Mutating a nanobody against the ribonuclease VapC

The target was VapC, a bacterial ribonuclease, and the binder was a nanobody, a single antibody domain that grips mainly through the loops CDR1, CDR2 and CDR3. No design here was made or assayed, so structures and binding effects alike are predictions.

Target sequence: MSTVLLDTNIVSYLFKRDTRADIYAEHLRNRELAIAVMTVAELFQWAAVRRWGEARIARLEQHLEHYTALPVDIDTCRQWATVRASRSDVGLPISPQDAWIAATALRYRLPLVTHNPDDFQQIPGLTVITEA

Starting nanobody: QVQLVETGGGLVQAGGSLRLSCAASGNIRLIALMGWFRQAPGKQRELVAAIFGSGNAIYADSVKGRFTISRDNTKGSVYLQMNSLKPEDTAVYYCAAHSPRSIFWDGAYWGRGTQVTVSS

Residues are numbered sequentially along each chain, without an antibody numbering scheme. The site on VapC took in the N-terminus through Thr3, the strand residue Glu32, the helical Val37 and Val40, a loop from Thr68 to Asp73, and a helix end running from Arg107 to Leu110.

At the start, the binder's Phe52 in CDR2 lay among the target's Thr3, Glu32, Leu70, Tyr108 and Leu110, with binder Gly53 and Ser54 hydrogen-bonded alongside. The binder's Leu33, His98 and Trp105 gathered around target Pro71. Each step mutated the working design, meaning the best one so far, and was judged against it. All mutations were in the binder.

Step 1. According to the model, Gly53Ser, Ser54Trp and Trp105Asp together likely weakened binding greatly. Gly53 and Ser54 had hydrogen-bonded to target Glu32, Ser54 also to Thr3, and Trp105 had rested against target Pro71. The variant could not be placed reliably, so its contacts were unknown. Losing both a hydroxyl and an aromatic ring may have been costly, but the blame could not be divided.

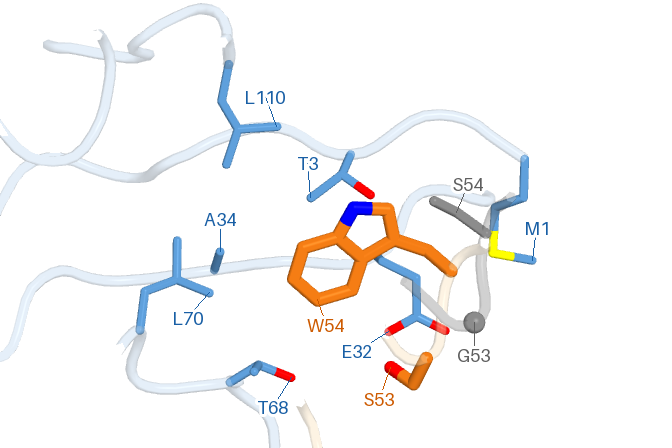
Binder Ser54Trp and Gly53Ser near target Met1, Thr3 and Glu32, with old side chains in gray, new ones in orange and target residues in blue. Each close-up shows one of several predicted models, with close polar atoms joined by dashes; the text counts only contacts that most of the models share.

Step 2. After Asn56Gln, His98Asp and Trp105Tyr, the binder was predicted to bind far more loosely. Asn56 had only grazed the target's N-terminus and Leu110, while His98 and Trp105 had flanked target Pro71. No dependable pose emerged. Proline sits well against aromatic rings, so removing one and shrinking another may have mattered.

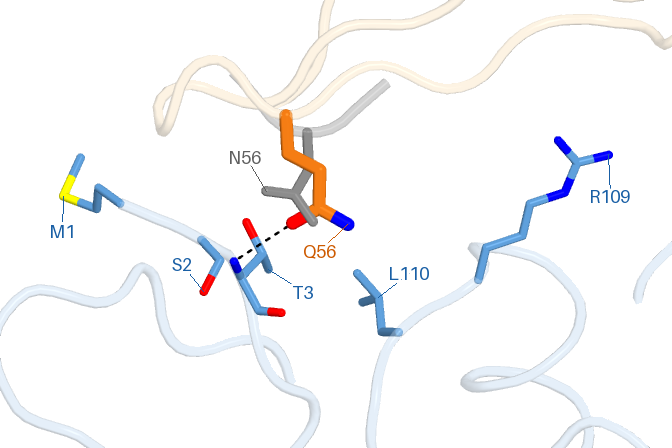
Binder Asn56Gln near target Met1, Ser2, Thr3, Arg109 and Leu110.

Step 3. Asn56Thr was evaluated alone, and the result was a looser predicted binder than the working design. The model could not settle on a placement, and the faint contacts of Asn56 offered little explanation.

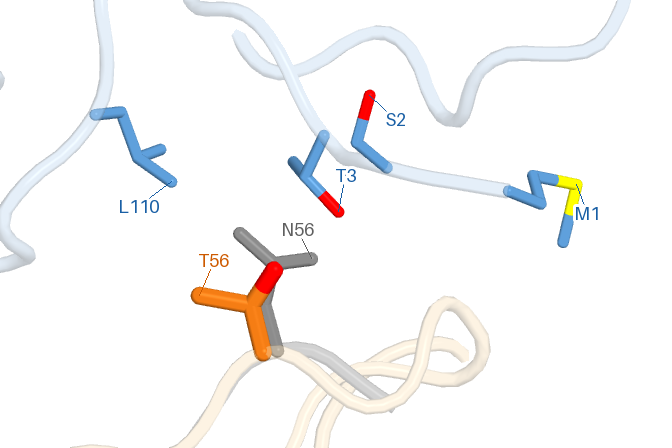
Binder Asn56Thr near target Met1, Ser2, Thr3 and Leu110.

Step 4. With Ser54Thr engineered in, VapC was expected to find the binder a looser partner. Ser54 had nestled against target Met1 and Ser2 while bonding to Thr3 and Glu32. Threonine keeps the hydroxyl but adds a methyl branch, which perhaps fitted poorly, though the pose was too uncertain to tell.

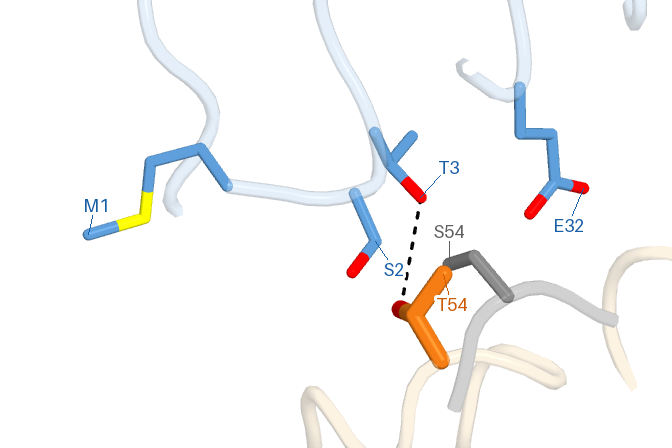
Binder Ser54Thr beside target Met1, Ser2, Thr3 and Glu32.

Step 5. By the model's account, Gly53Ser, Ser54Asn and Arg101Lys likely diminished binding sharply. They altered both CDR2 residues bonded to target Glu32, along with the CDR3 arginine that formed a salt bridge with target Glu65. Lysine preserves that charge with less reach. With no trustworthy pose, the three effects could not be separated.

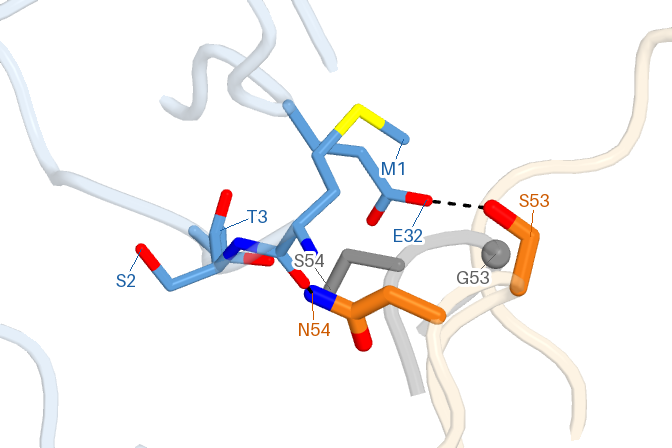
Binder Ser54Asn and Gly53Ser beside target Met1, Ser2, Thr3 and Glu32.

Step 6. After Ser54Tyr, the binder was predicted to bind more loosely, and its position on VapC was unresolved. Tyrosine carries its hydroxyl at the far end of a ring, presumably too distant to reproduce serine's bond with target Thr3.

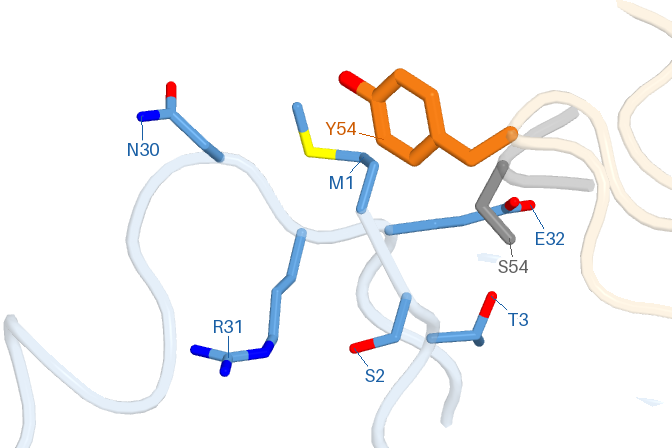
Binder Ser54Tyr near target Met1 to Thr3 and Asn30 to Glu32.

Step 7. The mutation under evaluation was Asn56His, and it gave a far tighter predicted binder. Where asparagine had merely brushed the target, histidine hydrogen-bonded to the backbone of target Tyr108 and Arg109 and lay against Arg109 and Leu110. Helix ends often expose unpaired backbone groups, and a flat ring with polar nitrogens seemed well suited to bonding there while covering the neighboring side chains. Binder Phe104 also gained contact with target Val72. His56 entered the working design.

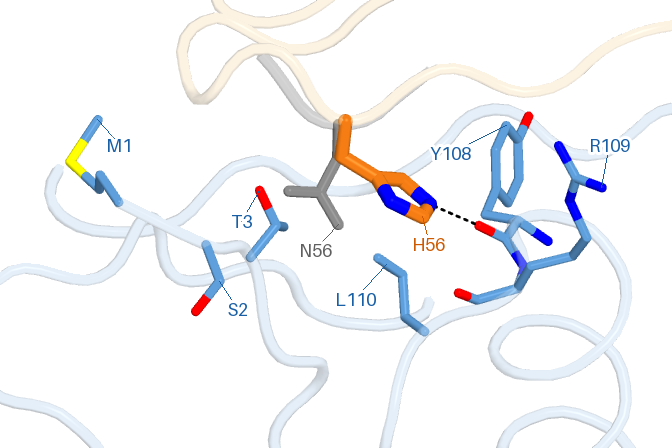
Binder Asn56His with target Tyr108, Arg109, Leu110 and the N-terminal residues.

Step 8. When Ser54Thr was built into this new background, the target was predicted to find it a looser partner. Threonine kept the bond to target Thr3 and the contacts with Met1 and Ser2, but its backbone no longer bonded to Glu32, which it now simply touched. The extra methyl may have nudged the loop out of alignment.

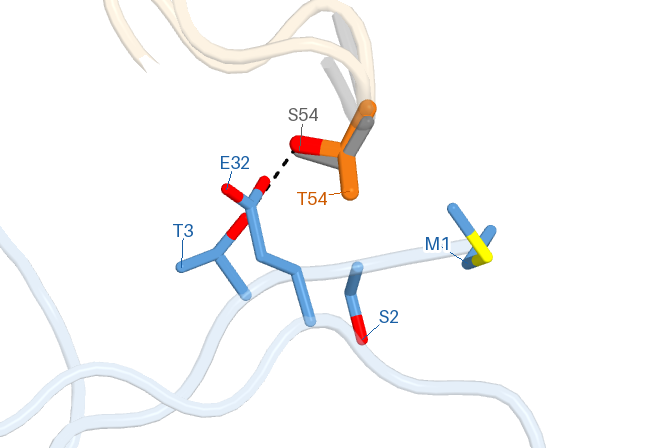
Binder Ser54Thr among target Met1, Ser2, Thr3 and Glu32.

Step 9. The model indicated that Ala57Val likely reduced binding. Neither residue at this CDR2 position touched the target consistently, so contacts did not explain the result. An indirect effect on the adjacent binder His56 or Ile58 was possible.

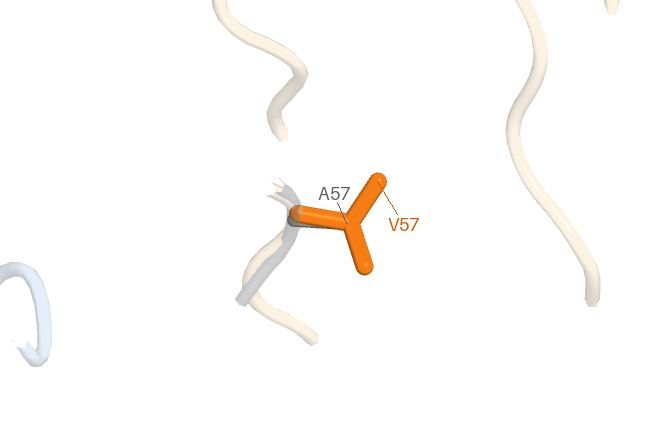
Binder Ala57Val, with no target residue close enough to be drawn.

Step 10. After Ala32Ser, His98Lys and Ile103Phe, the binder was expected to bind more tightly. Ile103 had leaned on target Val37, whereas the broader phenylalanine spread over Ile35, Ala36, Val37, Val40 and Ala69 and kept the main-chain bond with Val72. Lys98, like the histidine before it, touched target Pro71 and bonded to the backbone of Ala69. Binder Ser32 in CDR1 only skimmed target Thr68, and Phe104 lost contact with Val72. Better coverage of a hydrophobic patch was a plausible cause, but no mutation was tested alone. All three were carried forward.

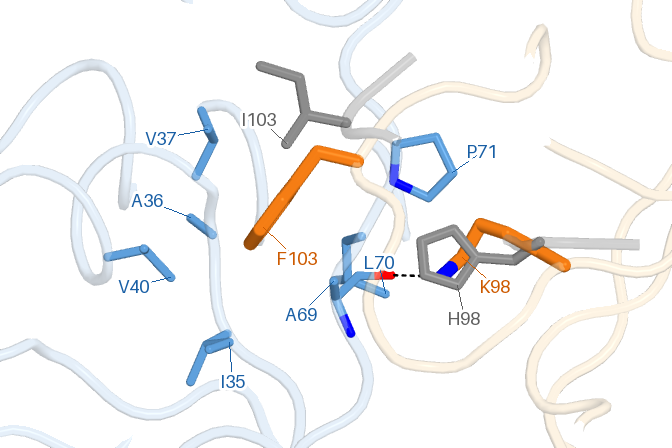
Binder Ile103Phe and His98Lys with target Ile35 to Val37, Val40 and Ala69 to Pro71.

Step 11. Pro100Thr, Ser102Asp and Trp105Arg were evaluated together and yielded a looser predicted binder. Thr100 lacked the main-chain bond that proline had made with target Ala69, and neither new charged residue found a steady partner. Binder Leu33 and Lys98 also let go of target Pro71. New contacts, including binder Phe103 with target Leu64 and Phe104 with Phe44, suggested that CDR3 had shifted without making up the loss.

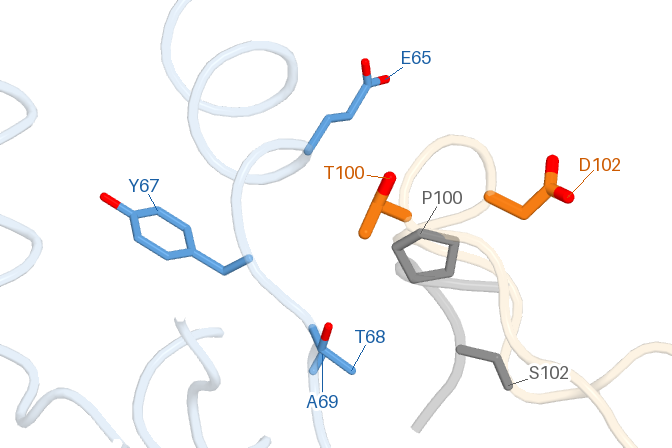
Binder Pro100Thr and Ser102Asp near target Glu65, Tyr67, Thr68 and Ala69.

Step 12. With Gly53Asn, Ile58Leu and Trp105Met introduced, VapC was expected to find the binder a much looser partner. Asn53 kept the backbone bond to target Glu32 and added side-chain contact, and Met105 still touched Pro71. However, Leu58 held only target Tyr108, where isoleucine had also reached Arg109. Binder Phe103 lost its main-chain bond with Val72 and its contact with Ile35 and Ala36. Modest slips in two loops may have added up.

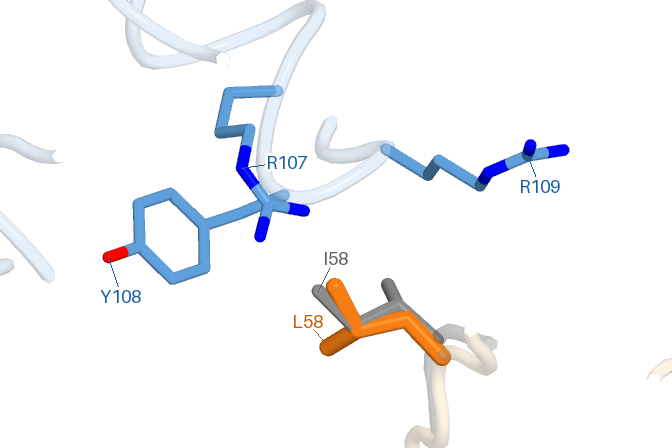
Binder Ile58Leu beside target Arg107, Tyr108 and Arg109.

Step 13. From what the model said, Phe103Tyr likely left binding about the same. Tyrosine still covered target Val37, Val40 and Ala69, although the contacts with Ile35 and Ala36 and the main-chain bond with Val72 disappeared. An aromatic ring over the middle of the patch apparently sufficed. The working design kept phenylalanine.

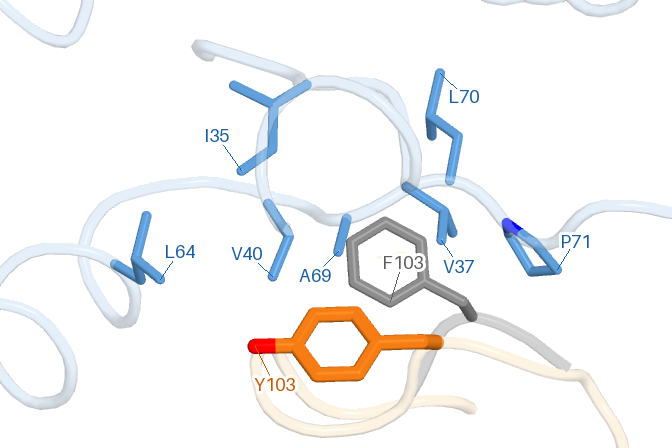
Binder Phe103Tyr with target Ile35, Val37, Val40 and Ala69 to Pro71.

Step 14. After Ser32Leu, Ser54Asn and Phe103Tyr, the binder was predicted to bind far more loosely. Leu32 only skimmed target Thr68, as serine had. Asn54 kept its bonds to target Thr3 and Glu32 but left Met1 and Ser2. Binder Phe52 lost touch with Glu32 and Leu110, and Lys98 lost its bond to Ala69. Since Tyr103 alone had been neutral, suspicion fell on the other two mutations or on the combination.

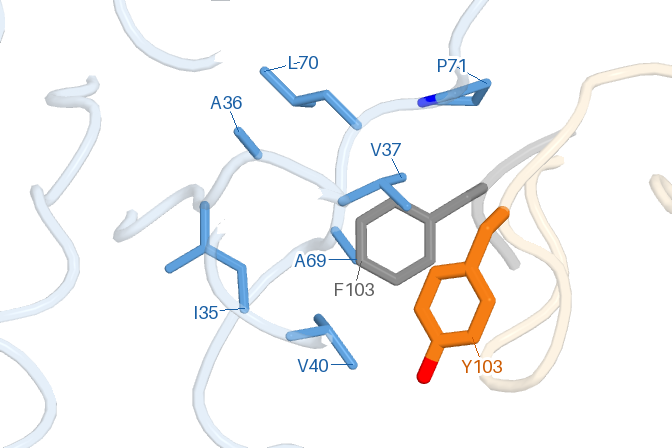
Binder Phe103Tyr near target Ile35 to Val37, Val40 and Ala69 to Pro71.

Step 15. Evaluation of Ser32His, His56Glu and Ile58Glu gave a far looser predicted binder that could not be positioned with confidence. Acids near target Arg109 might look attractive, but His56 and Ile58 had engaged that region through backbone bonding and close packing. A charged glutamate cannot donate a hydrogen bond to a backbone carbonyl and is costly to bury, which may have contributed.

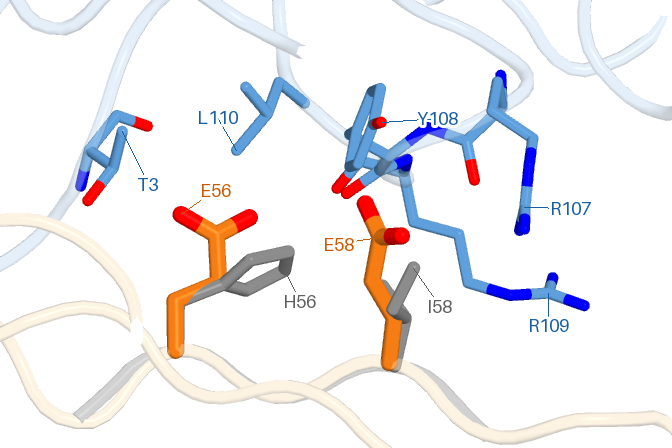
Binder His56Glu and Ile58Glu, with the variant overlaid on the earlier design's pose, near target Thr3 and Arg107 to Leu110.

Step 16. With Gly53Ile engineered in, the target was predicted to find the binder a tighter partner. Isoleucine retained the backbone bond to target Glu32 and laid a side chain against that residue, probably along its nonpolar stem. Binder Lys98 gained contact with target Thr68 and Ala69, and Phe104 returned to Val72, while Phe103 withdrew from Ile35 and Ala36. Asn53 had touched Glu32 too, but its companion mutations prevented a fair comparison. Ile53 joined the working design.

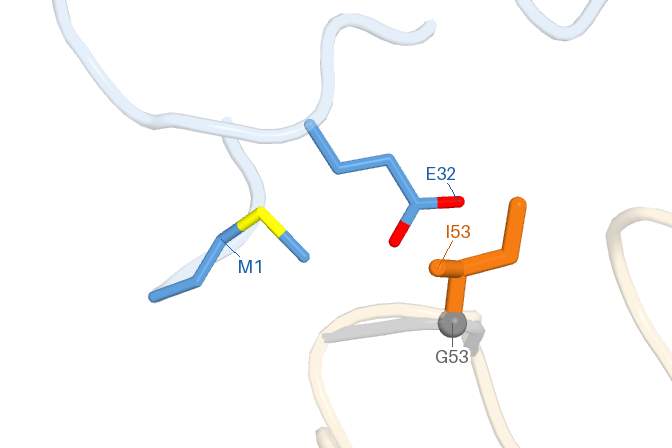
Binder Gly53Ile beside target Met1 and Glu32.

Step 17. The model suggested that Phe52Met, His56Phe and Phe103Tyr likely lowered binding greatly. Phe56 still lay against target Arg109 and Leu110 but, lacking ring nitrogens, made none of histidine's backbone bonds. Met52 lost target Glu32, Tyr103 lost Val37 and the Val72 bond, and binder Ile58 slipped off Arg109. New CDR3 contacts with target Glu65 apparently did not compensate. The result fitted a need for hydrogen bonding at position 56, without isolating it.

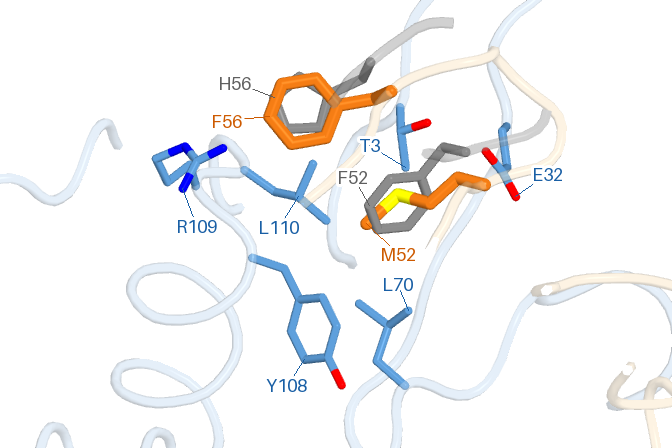
Binder Phe52Met and His56Phe with target Thr3, Glu32, Leu70 and Tyr108 to Leu110.

The best design overall came from step 16 and carried Ala32Ser, Gly53Ile, Asn56His, His98Lys and Ile103Phe. It was predicted to bind far more tightly than the starting nanobody, with a confidently modelled interface.

Final nanobody: QVQLVETGGGLVQAGGSLRLSCAASGNIRLISLMGWFRQAPGKQRELVAAIFISGHAIYADSVKGRFTISRDNTKGSVYLQMNSLKPEDTAVYYCAAKSPRSFFWDGAYWGRGTQVTVSS

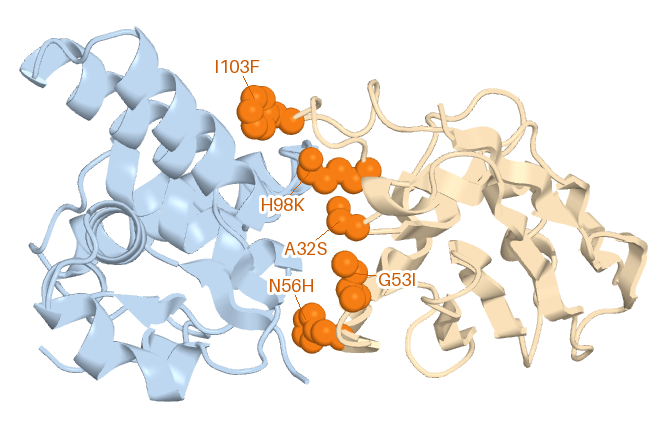
The whole final complex, with VapC in pale blue, the nanobody in pale orange and the side chains that differ from the start as orange spheres.

Against this VapC site, the predictions favored a closely fitted CDR2. The clearest preference was for histidine at binder position 56, bonding to the backbone of target Tyr108 and Arg109. They also favored isoleucine at 53 against target Glu32 and a small serine at 54 beside the N-terminus. Phe52 and Ile58 supplied the surrounding hydrophobic contact, though neither was varied alone.

In CDR3, the favored designs placed an aromatic ring at 103 over target Val37, Val40 and Ala69, with phenylalanine and tyrosine about equal. They also kept binder Leu33, Lys98 and Trp105 around target Pro71. The predictions argued against larger residues at 54, threonine at 56 and valine at 57. With less certainty, since these came in combinations, they also discouraged replacing Trp105 or Pro100, putting phenylalanine at 56, and trading the close fit at 56 and 58 for acidic side chains.